Q: The target is the light-independent protochlorophyllide reductase subunit B-like C-terminal domain-containing protein from Gammaproteobacteria.

Its sequence: MSDDSALAEANEIDEEVKFAADAAPYIERIPGFVRGVALKAMIAKAKEKGVTLIDGAFMDENNPMK

The starting antibody Fv: VH: QVQLQESGPGLVKPSETLSLTCTVSGGSISSDTSIWGWIRQPPGKGLEWIGSIDSSGTTNYNPSLKSRVTISVDTSKNQFSLKMNSMTAADTAVYYCARNDVTLLDDGGRFSFRPFAYWGQGTLVTVSS VL: QSALTQPPSVSGAPGQRVAISCTGSSANIRNILGVHWYQQLPRTAPKLLIYGNSNRDSGVPDRFSGSQSGTSASLVITGLQPEDEADYFCQSYDDSLDGSVFGTGTKVTVL

Computed backbone of the complex, before any changes:
């Protein structure tokens, strides 16, 4: 079960690269005041890799907090 | 090299509004990798986070101060600002602006979060009749 | 809003080891961003030392180290030097408050 509002906001950041439903728990754990910046960084990483859908595995492997 | 400088009045009367500005040089306030913050420190006491704003204008505030604080960005002047209403003697403090960073660690795209990595020199604000 | 608890002061002779604790709750100390540490020399702004529990910021000597376990974090200074005399603050994000919280501060005295 995911919080659709955090996922919906994340999916408004970029026109091409989107977050899958199973990424939502990872998004929700990012503190609100850094979330926008962290998600933009994840999108930039996805674009470098040619990825247009960021799923939970991508979030886990590319955690910007590590 | 990024530098931050606080500016504003050093003296504020009780019940009035504090207005401080942080001027950023050596970097852009519109950086996607930076979050701009305000912190205060009463003389001889600890640090208290006031709030933060990112390049998109998204704000996050200390819940204990939220009802009387507004943080904003002026990209044309490369500045961000703090307004705090209804000042009292308890608000006397040194006010700092600071930058939080998301930093790329290597070519693998790993990032780190460096909270309050750069600080201004601070400006003393005294609330007195 | 709660502060993270630190001892008010610690002291040591030059060359000795001192440790500063930072105690809180799972909502803050165990937050995914980790615990961070700042040094504040007299009459200066704080300076970031350690971020994400154990990462030293650029230019910080390796005699400073950080760790986190349970609901506590620790800053350790080995080979204590006179210039280490300062106030030290821990800081974390608090999930339940959705905001940053600082520790109460510790004065390190070099004897």
């Amino acid at each position: 079960m995911s919080d659709d509002s955090a996922l919906a906001e994340a999916n408004e950041i970029d026109e091409e690269v989107k977050f899958a439903a199973d990424a939502a728990p990872y998004i929700e754990r990012i503190p609100g005041f850094v979330r926008g910046v962290a998600l933009k960084a994840m999108i930039a990483k996805a674009k470098e890799k040619g990825v247009t859908l960021i799923d939970g595995a991508f979030m886990d492997e590319n955690n910007p907090m590590k | 090299q990024v530098q931050l400088q606080e500016s504003g009045p050093g003296l504020v009367k009780p019940s009035e509004t504090l207005s401080l500005t942080c001027t950023v040089s050596g970097g852009s306030i519109s950086s996607d990798t930076s979050i701009w913050g305000w912190i205060r420190q009463p003389p001889g006491k600890g640090l208290e986070w006031i709030g933060s704003i990112d390049s998109s204008g998204t704000t996050n505030y200390n819940p204990s101060l939220k009802s009387r604080v507004t943080i904003s960005v002026d990209t044309s002047k490369n500045q961000f600002s703090l307004k705090m209403n209804s000042m009292t003697a308890a608000d006397t403090a040194v006010y700092y602006c600071a930058r939080n960073d998301v930093t790329l660690l290597d070519d693998g795209g790993r990032f780190s979060f460096r909270p309050f990595a750069y600080w201004g020199q601070g400006t003393l604000v005294t609330v007195s009749s | 809003q709660s502060a993270l608890t630190q001892p008010p002061s610690v002291s040591g002779a030059p060359g000795q080891r001192v440790a500063i604790s930072c105690t809180g709750s799972s909502a803050n100390i165990r937050n995914i961003l980790g615990v961070h540490w700042y040094q504040q020399l007299p009459r200066t702004a704080p300076k970031l030392l350690i971020y994400g529990n154990s990462n030293r910021d650029s230019g910080v000597p390796d005699r400073f180290s950080g760790s986190q376990s349970g609901t506590s974090a620790s800053l350790v200074i080995t080979g204590l030097q006179p210039e280490d005399e300062a106030d030290y603050f821990c800081q974390s994000y608090d999930d339940s408050l959705d905001g940053s919280v600082f520790g109460t501060g510790t004065k390190v005295t070099v004897l």

A: All structures and binding effects here are computed, not measured, and may be mistaken.

Q: With each chain numbered sequentially, the first round is heavy F111L/light N31S. Does it make the antibody less effective at binding?

A: No, it is predicted to be more effective, and becomes the baseline. Heavy F111, in CDR-H3, rests against target P64. Leucine keeps that contact, adds target V34 and forms a backbone-to-backbone hydrogen bond with P64, perhaps because the smaller side chain lets the loop settle closer. In CDR-L1, light N31S gives up a faint contact with target P31. Neither mutation can be credited alone.

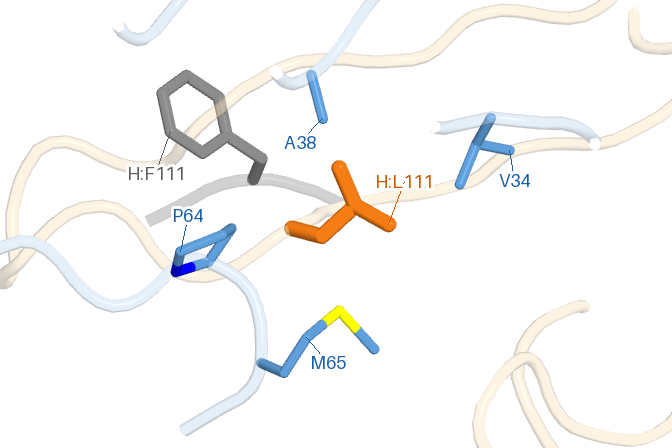
Heavy F111L near target V34, A38, P64 and M65, with the old binder laid onto the new pose, the old side chain gray, the new orange and target residues blue. These views use one predicted model apiece and draw its polar contacts as dashes; a bond that most other predictions lack is treated as absent in the text.

Q: How would binding shift with heavy V102P/G108S?

A: It would likely weaken, so the baseline stays. In CDR-H3, heavy V102 lies against target V34 and V37, while heavy G108 skims target K45 and E61 to N63. The mutant cannot be placed reliably, so its contacts offer no explanation. Adding proline and removing glycine both restrict a backbone, which might disturb the loop.

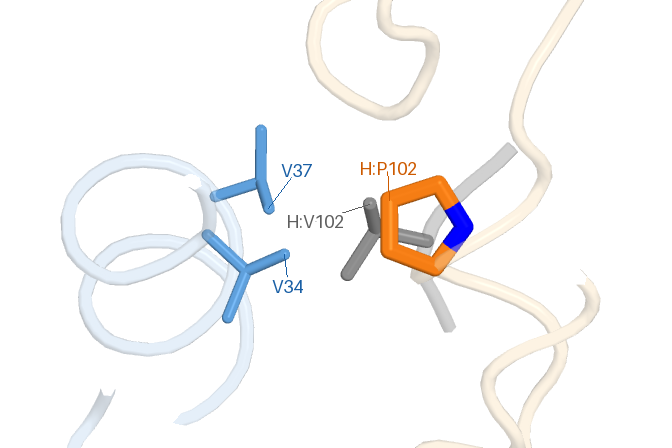
Heavy V102P with target V34 and V37.

Q: Is heavy F113S deleterious to binding?

A: Yes, it is predicted to be, and is dropped. The ring of heavy F113 in CDR-H3 sits against F33 and V34 on a target helix, whereas serine makes no lasting contact. A small polar side chain probably leaves this hydrophobic patch poorly covered.

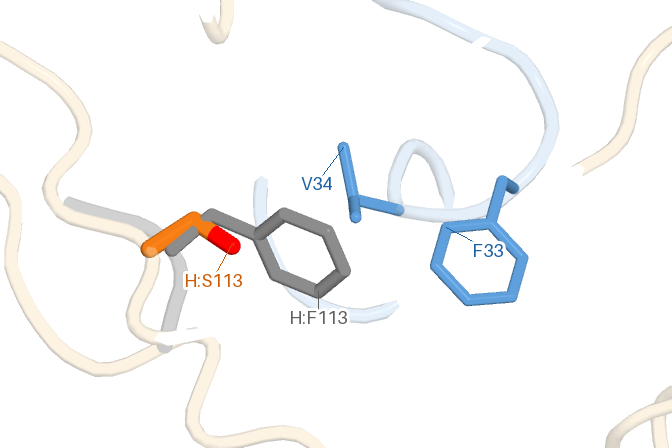
Heavy F113S with target F33 and V34.

Q: Does light I32V/D98F make the antibody less effective?

A: No, it is modelled as about equally effective, and the baseline stands. Valine at light 32 meets target P31 and M65 as isoleucine does. In CDR-L3, light D98 only grazes target G32 and F33; phenylalanine settles against G32, but heavy N60 loses target F33. The gain and loss may cancel.

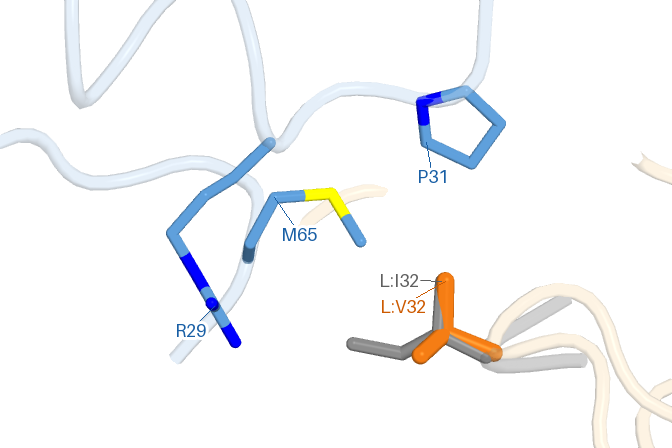
Light I32V with target R29, P31 and M65.

Q: What would heavy V102I/G109Y do to binding?

A: It is expected to weaken, so neither mutation stays. Isoleucine keeps valine's contacts with target V34 and V37. Heavy G109 brushes target K45 and N62 to P64, while tyrosine leans on E61 instead. Light L33 gains target F33, but heavy W49 loses it, and heavy S55 loses its hydrogen bond to target K40. The added bulk may shift the fit beyond CDR-H3.

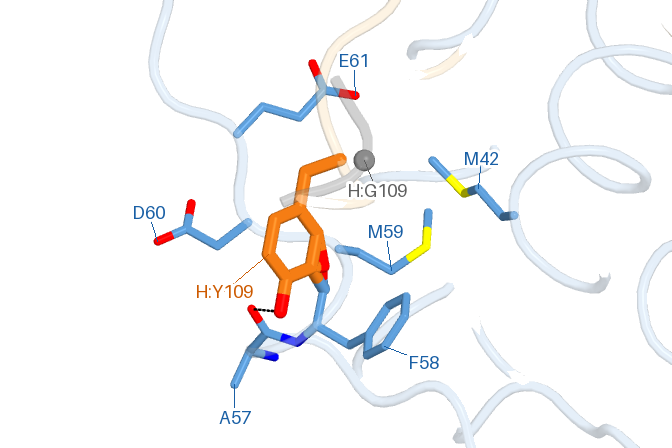
Heavy G109Y with target M42 and A57 to E61, the old binder overlaid on the new pose.

Q: Does light Y93M harm binding?

A: No, it is predicted to help, and joins the baseline. In CDR-L3, light Y93 contacts target P31 and F33 and hydrogen-bonds to the backbone of G32. Methionine keeps only F33, while light D98 now rests on target G32. A flexible hydrophobic side chain may fit the F33 ring well enough to outweigh the lost bond.

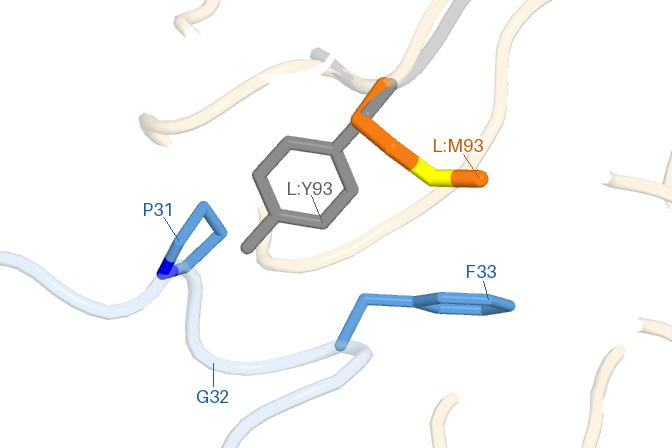
Light Y93M with target P31, G32 and F33.

Q: Is the antibody less effective with heavy F113W?

A: Yes, far less in the predictions, so phenylalanine stays. Tryptophan retains target V34 but lets go of F33. Heavy N100 also loses target F33, heavy V102 loses target V34, and the backbone bond from heavy L111 to target P64 disappears. The larger ring seems to crowd its neighbours. Since serine also fares worse, this site appears to need a particular size.

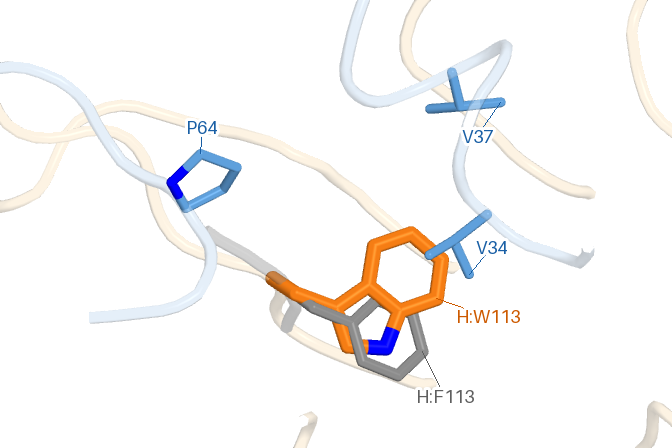
Heavy F113W with target V34, V37 and P64, the old binder overlaid on the new pose.

Q: How would binding respond to light I32E?

A: It would probably not shift, and isoleucine remains. Glutamate keeps the contact with target M65 and trades packing on target P31 for a salt bridge with R29. The charge pair may merely repay the lost packing and the cost of taking both charges partly out of water.

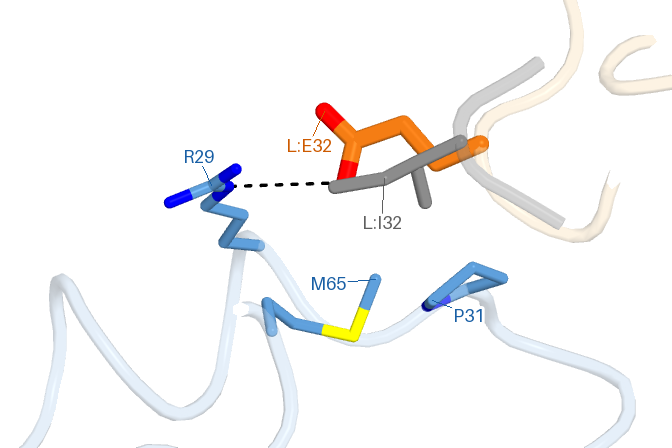
Light I32E with target R29, P31 and M65.

Q: Is heavy L105E/S112V deleterious?

A: No, it is computed to be advantageous, and both CDR-H3 mutations enter the baseline. The contacts do not explain why. Heavy 105 only grazes target K45 before and after, heavy 112 has no consistent contact either way, and heavy N100 loses its packing on target F33. Glutamate might attract that lysine from a distance, or valine might steady the loop, but both ideas are conjecture.

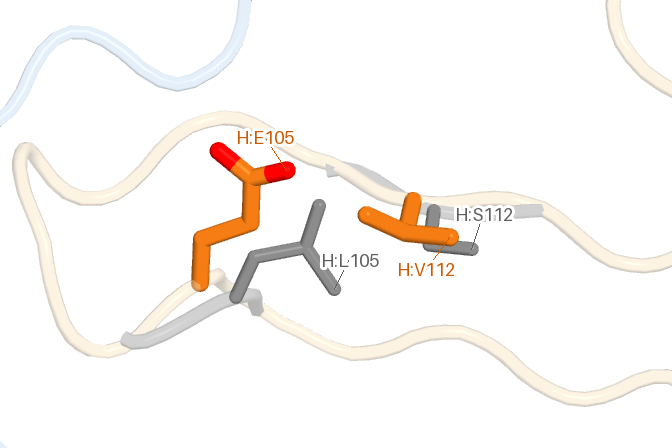
Heavy L105E/S112V, with no target residue close enough to draw.

Q: Does heavy S52M/D106E leave the antibody less effective?

A: Yes, it is predicted to bind less well, and is set aside. In CDR-H2, heavy 52 touches target F33 as either serine or methionine, but heavy I35 loses that ring while light L33 gains it, suggesting that the longer side chain rearranges the pocket. In CDR-H3, the backbone hydrogen bond from heavy D106 to target K45 fades to a marginal contact. Either change could contribute.

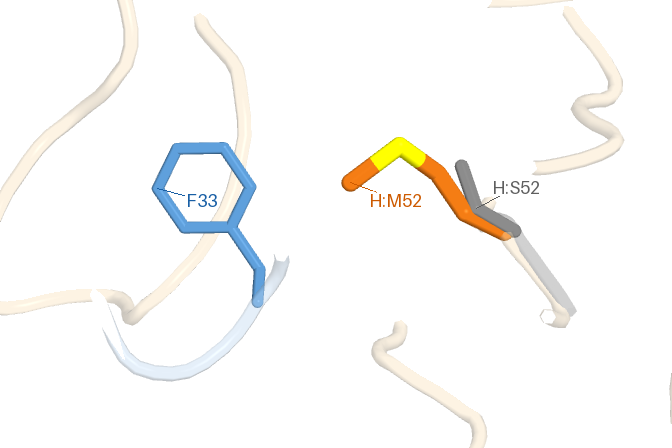
Heavy S52M with target F33.

Q: How would binding shift if the antibody took on heavy I35R?

A: It would likely weaken greatly, so the baseline holds. Heavy I35 in CDR-H1 spans target F33, V34 and V37. Arginine touches F33 and hydrogen-bonds to its backbone but leaves both valines. Heavy S55 and S56 lose their bonds to target K40, and heavy L104 loses target A41. A long, charged side chain appears ill suited to this hydrophobic face.

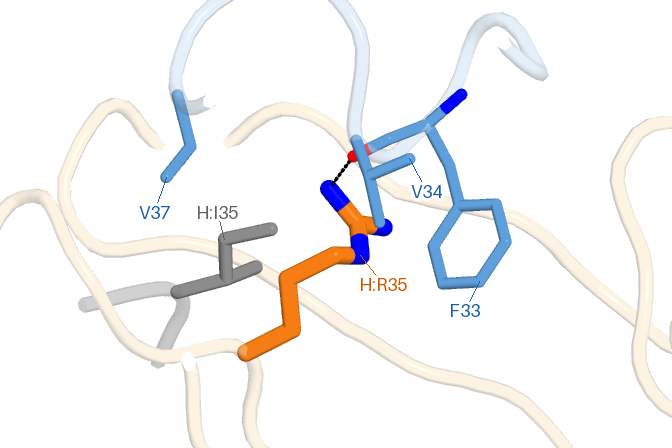
Heavy I35R with target F33, V34 and V37.

Q: Is heavy N100S/D106E harmful?

A: No, it is predicted to be neutral, and is not adopted. Heavy N100S removes a faint contact with target F33, and heavy D106E again gives up the backbone bond to target K45. That bond seems dispensable, which points toward heavy S52M as the trouble in the earlier pairing, unless heavy N100S compensates here.

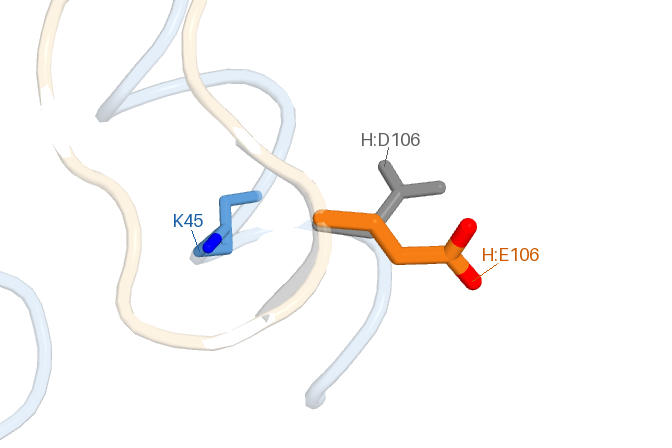
Heavy D106E with target K45.

Q: Does heavy D54Y make binding less effective?

A: No, modelled binding is about the same, and the baseline is unchanged. Heavy D54 in CDR-H2 hardly reaches target V37; tyrosine lies against it and hydrogen-bonds to the backbone of target F33. However, heavy S55 and S56 lose their bonds to target K40, and heavy N60 loses target F33, plausibly offsetting the gain.

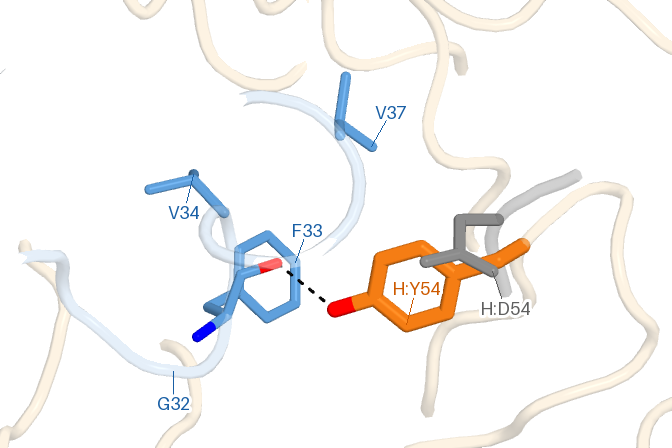
Heavy D54Y with target G32, F33, V34 and V37.

Q: What would light S31N/M93Y, restoring the starting light chain, do to binding?

A: It would likely weaken it, so the reversal is rejected. Light 31 has no stable target contact in either form, and light 93 meets target F33 in both. The contacts do not explain the difference, though it agrees with the round in which methionine alone is favored over tyrosine.

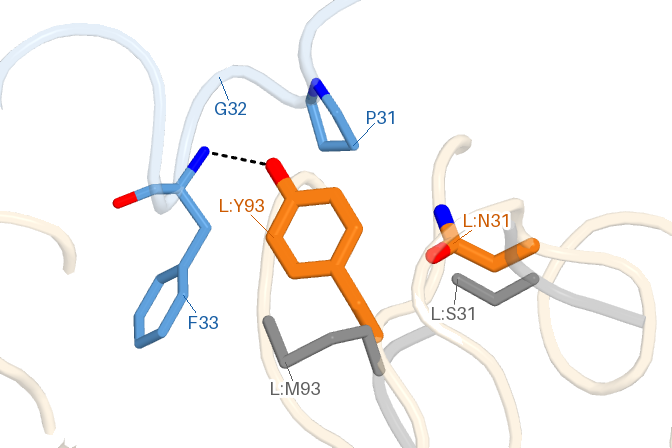
Light S31N/M93Y with target P31, G32 and F33.

Q: Is heavy L104M/G109F deleterious?

A: Yes, severely so in the predictions, and it is discarded. Heavy L104 covers target A41 and M42, while methionine covers A41 and P64. At heavy 109, phenylalanine replaces glycine's glancing contacts with packing on target M42, K45 and N62. Both rounds with an aromatic residue here fare worse, so the loop may need glycine's small size or flexibility, although each includes a second mutation.

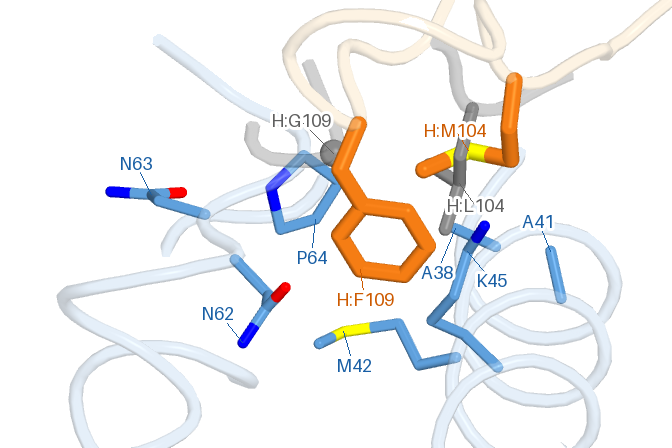
Heavy L104M/G109F with target A38, A41, M42, K45 and N62 to P64.

Q: Does heavy S52G/D106N render the antibody less effective?

A: Yes, predicted binding is far weaker, and the baseline stays. Glycine at heavy 52 scarcely reaches target F33, and asparagine at heavy 106 loses the backbone bond to target K45. Heavy L111 gains target A41, but heavy V102 loses target V34 and heavy L104 loses target A41 and M42. CDR-H3 appears to slip, and either mutation could be responsible.

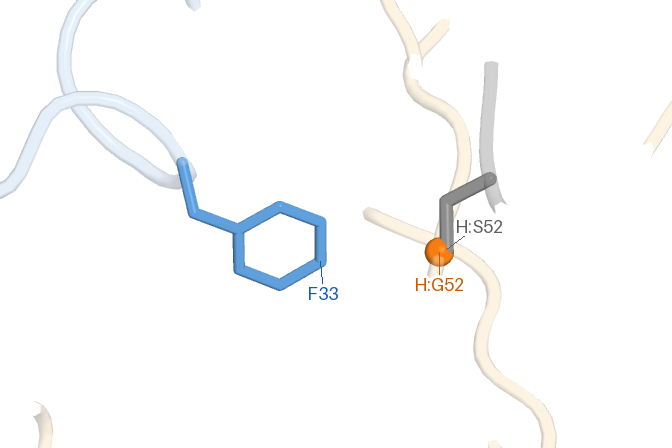
Heavy S52G with target F33.

Q: How would binding change with heavy D32N/S56R?

A: It would probably not shift, and the pair is left out. Heavy D32 in CDR-H1 lies against target K40 and forms a salt bridge with it; asparagine keeps the packing and makes a hydrogen bond instead. Heavy S56R gives up its hydrogen bond to that lysine and only skims target I13, G36 and K40. A neutral polar partner may be enough for K40.

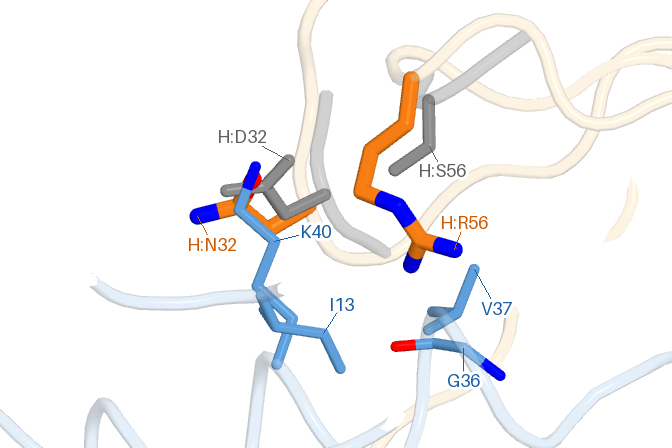
Heavy D32N/S56R with target I13, G36, V37 and K40.

Q: Which design comes out best overall?

A: The one carrying heavy L105E/F111L/S112V and light N31S/Y93M. It is predicted to bind far better than the start, with moderate confidence in the modelled interface.

Its sequence: VH: QVQLQESGPGLVKPSETLSLTCTVSGGSISSDTSIWGWIRQPPGKGLEWIGSIDSSGTTNYNPSLKSRVTISVDTSKNQFSLKMNSMTAADTAVYYCARNDVTLEDDGGRLVFRPFAYWGQGTLVTVSS VL: QSALTQPPSVSGAPGQRVAISCTGSSANIRSILGVHWYQQLPRTAPKLLIYGNSNRDSGVPDRFSGSQSGTSASLVITGLQPEDEADYFCQSMDDSLDGSVFGTGTKVTVL

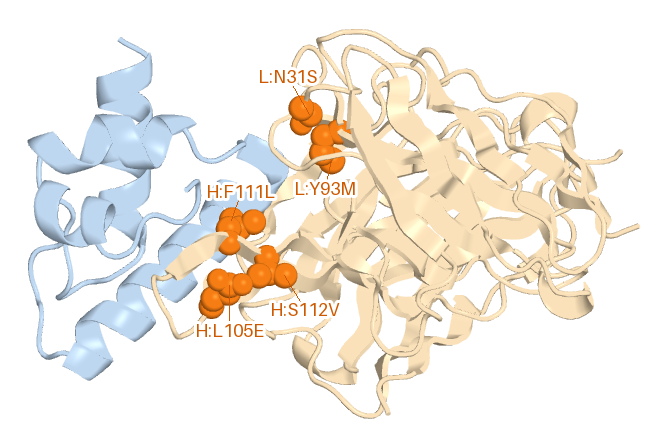
The whole final complex, with the target pale blue, the binder pale orange and side chains that differ from the start as orange spheres.

Q: What does this target want from a binder?

A: The predictions favor closely fitted hydrophobic cover for target P31, F33, V34 and V37. Heavy I35, V102 and F113 provide it with light I32, L33 and M93, while heavy S52 and N60 also line the F33 pocket. Single mutations give the clearest preferences: phenylalanine over serine or tryptophan at heavy 113, isoleucine over arginine at heavy 35, and methionine over tyrosine at light 93.

Beside that patch, the favored design places heavy L104 on target A41 and M42, and heavy L111 between target V34 and P64. Heavy D32, S55 and S56 offer polar partners to target K40. These polar contacts look more negotiable, as does light 32, which accepts valine or glutamate.

The predictions argue against putting charge into the hydrophobic centre or resizing heavy 113. Less certainly, because the evidence comes from pairs, they favor keeping serine at heavy 52, valine at heavy 102 and glycine at heavy 109. Above all, they discourage adding bulk that gains a local contact by unseating its neighbours.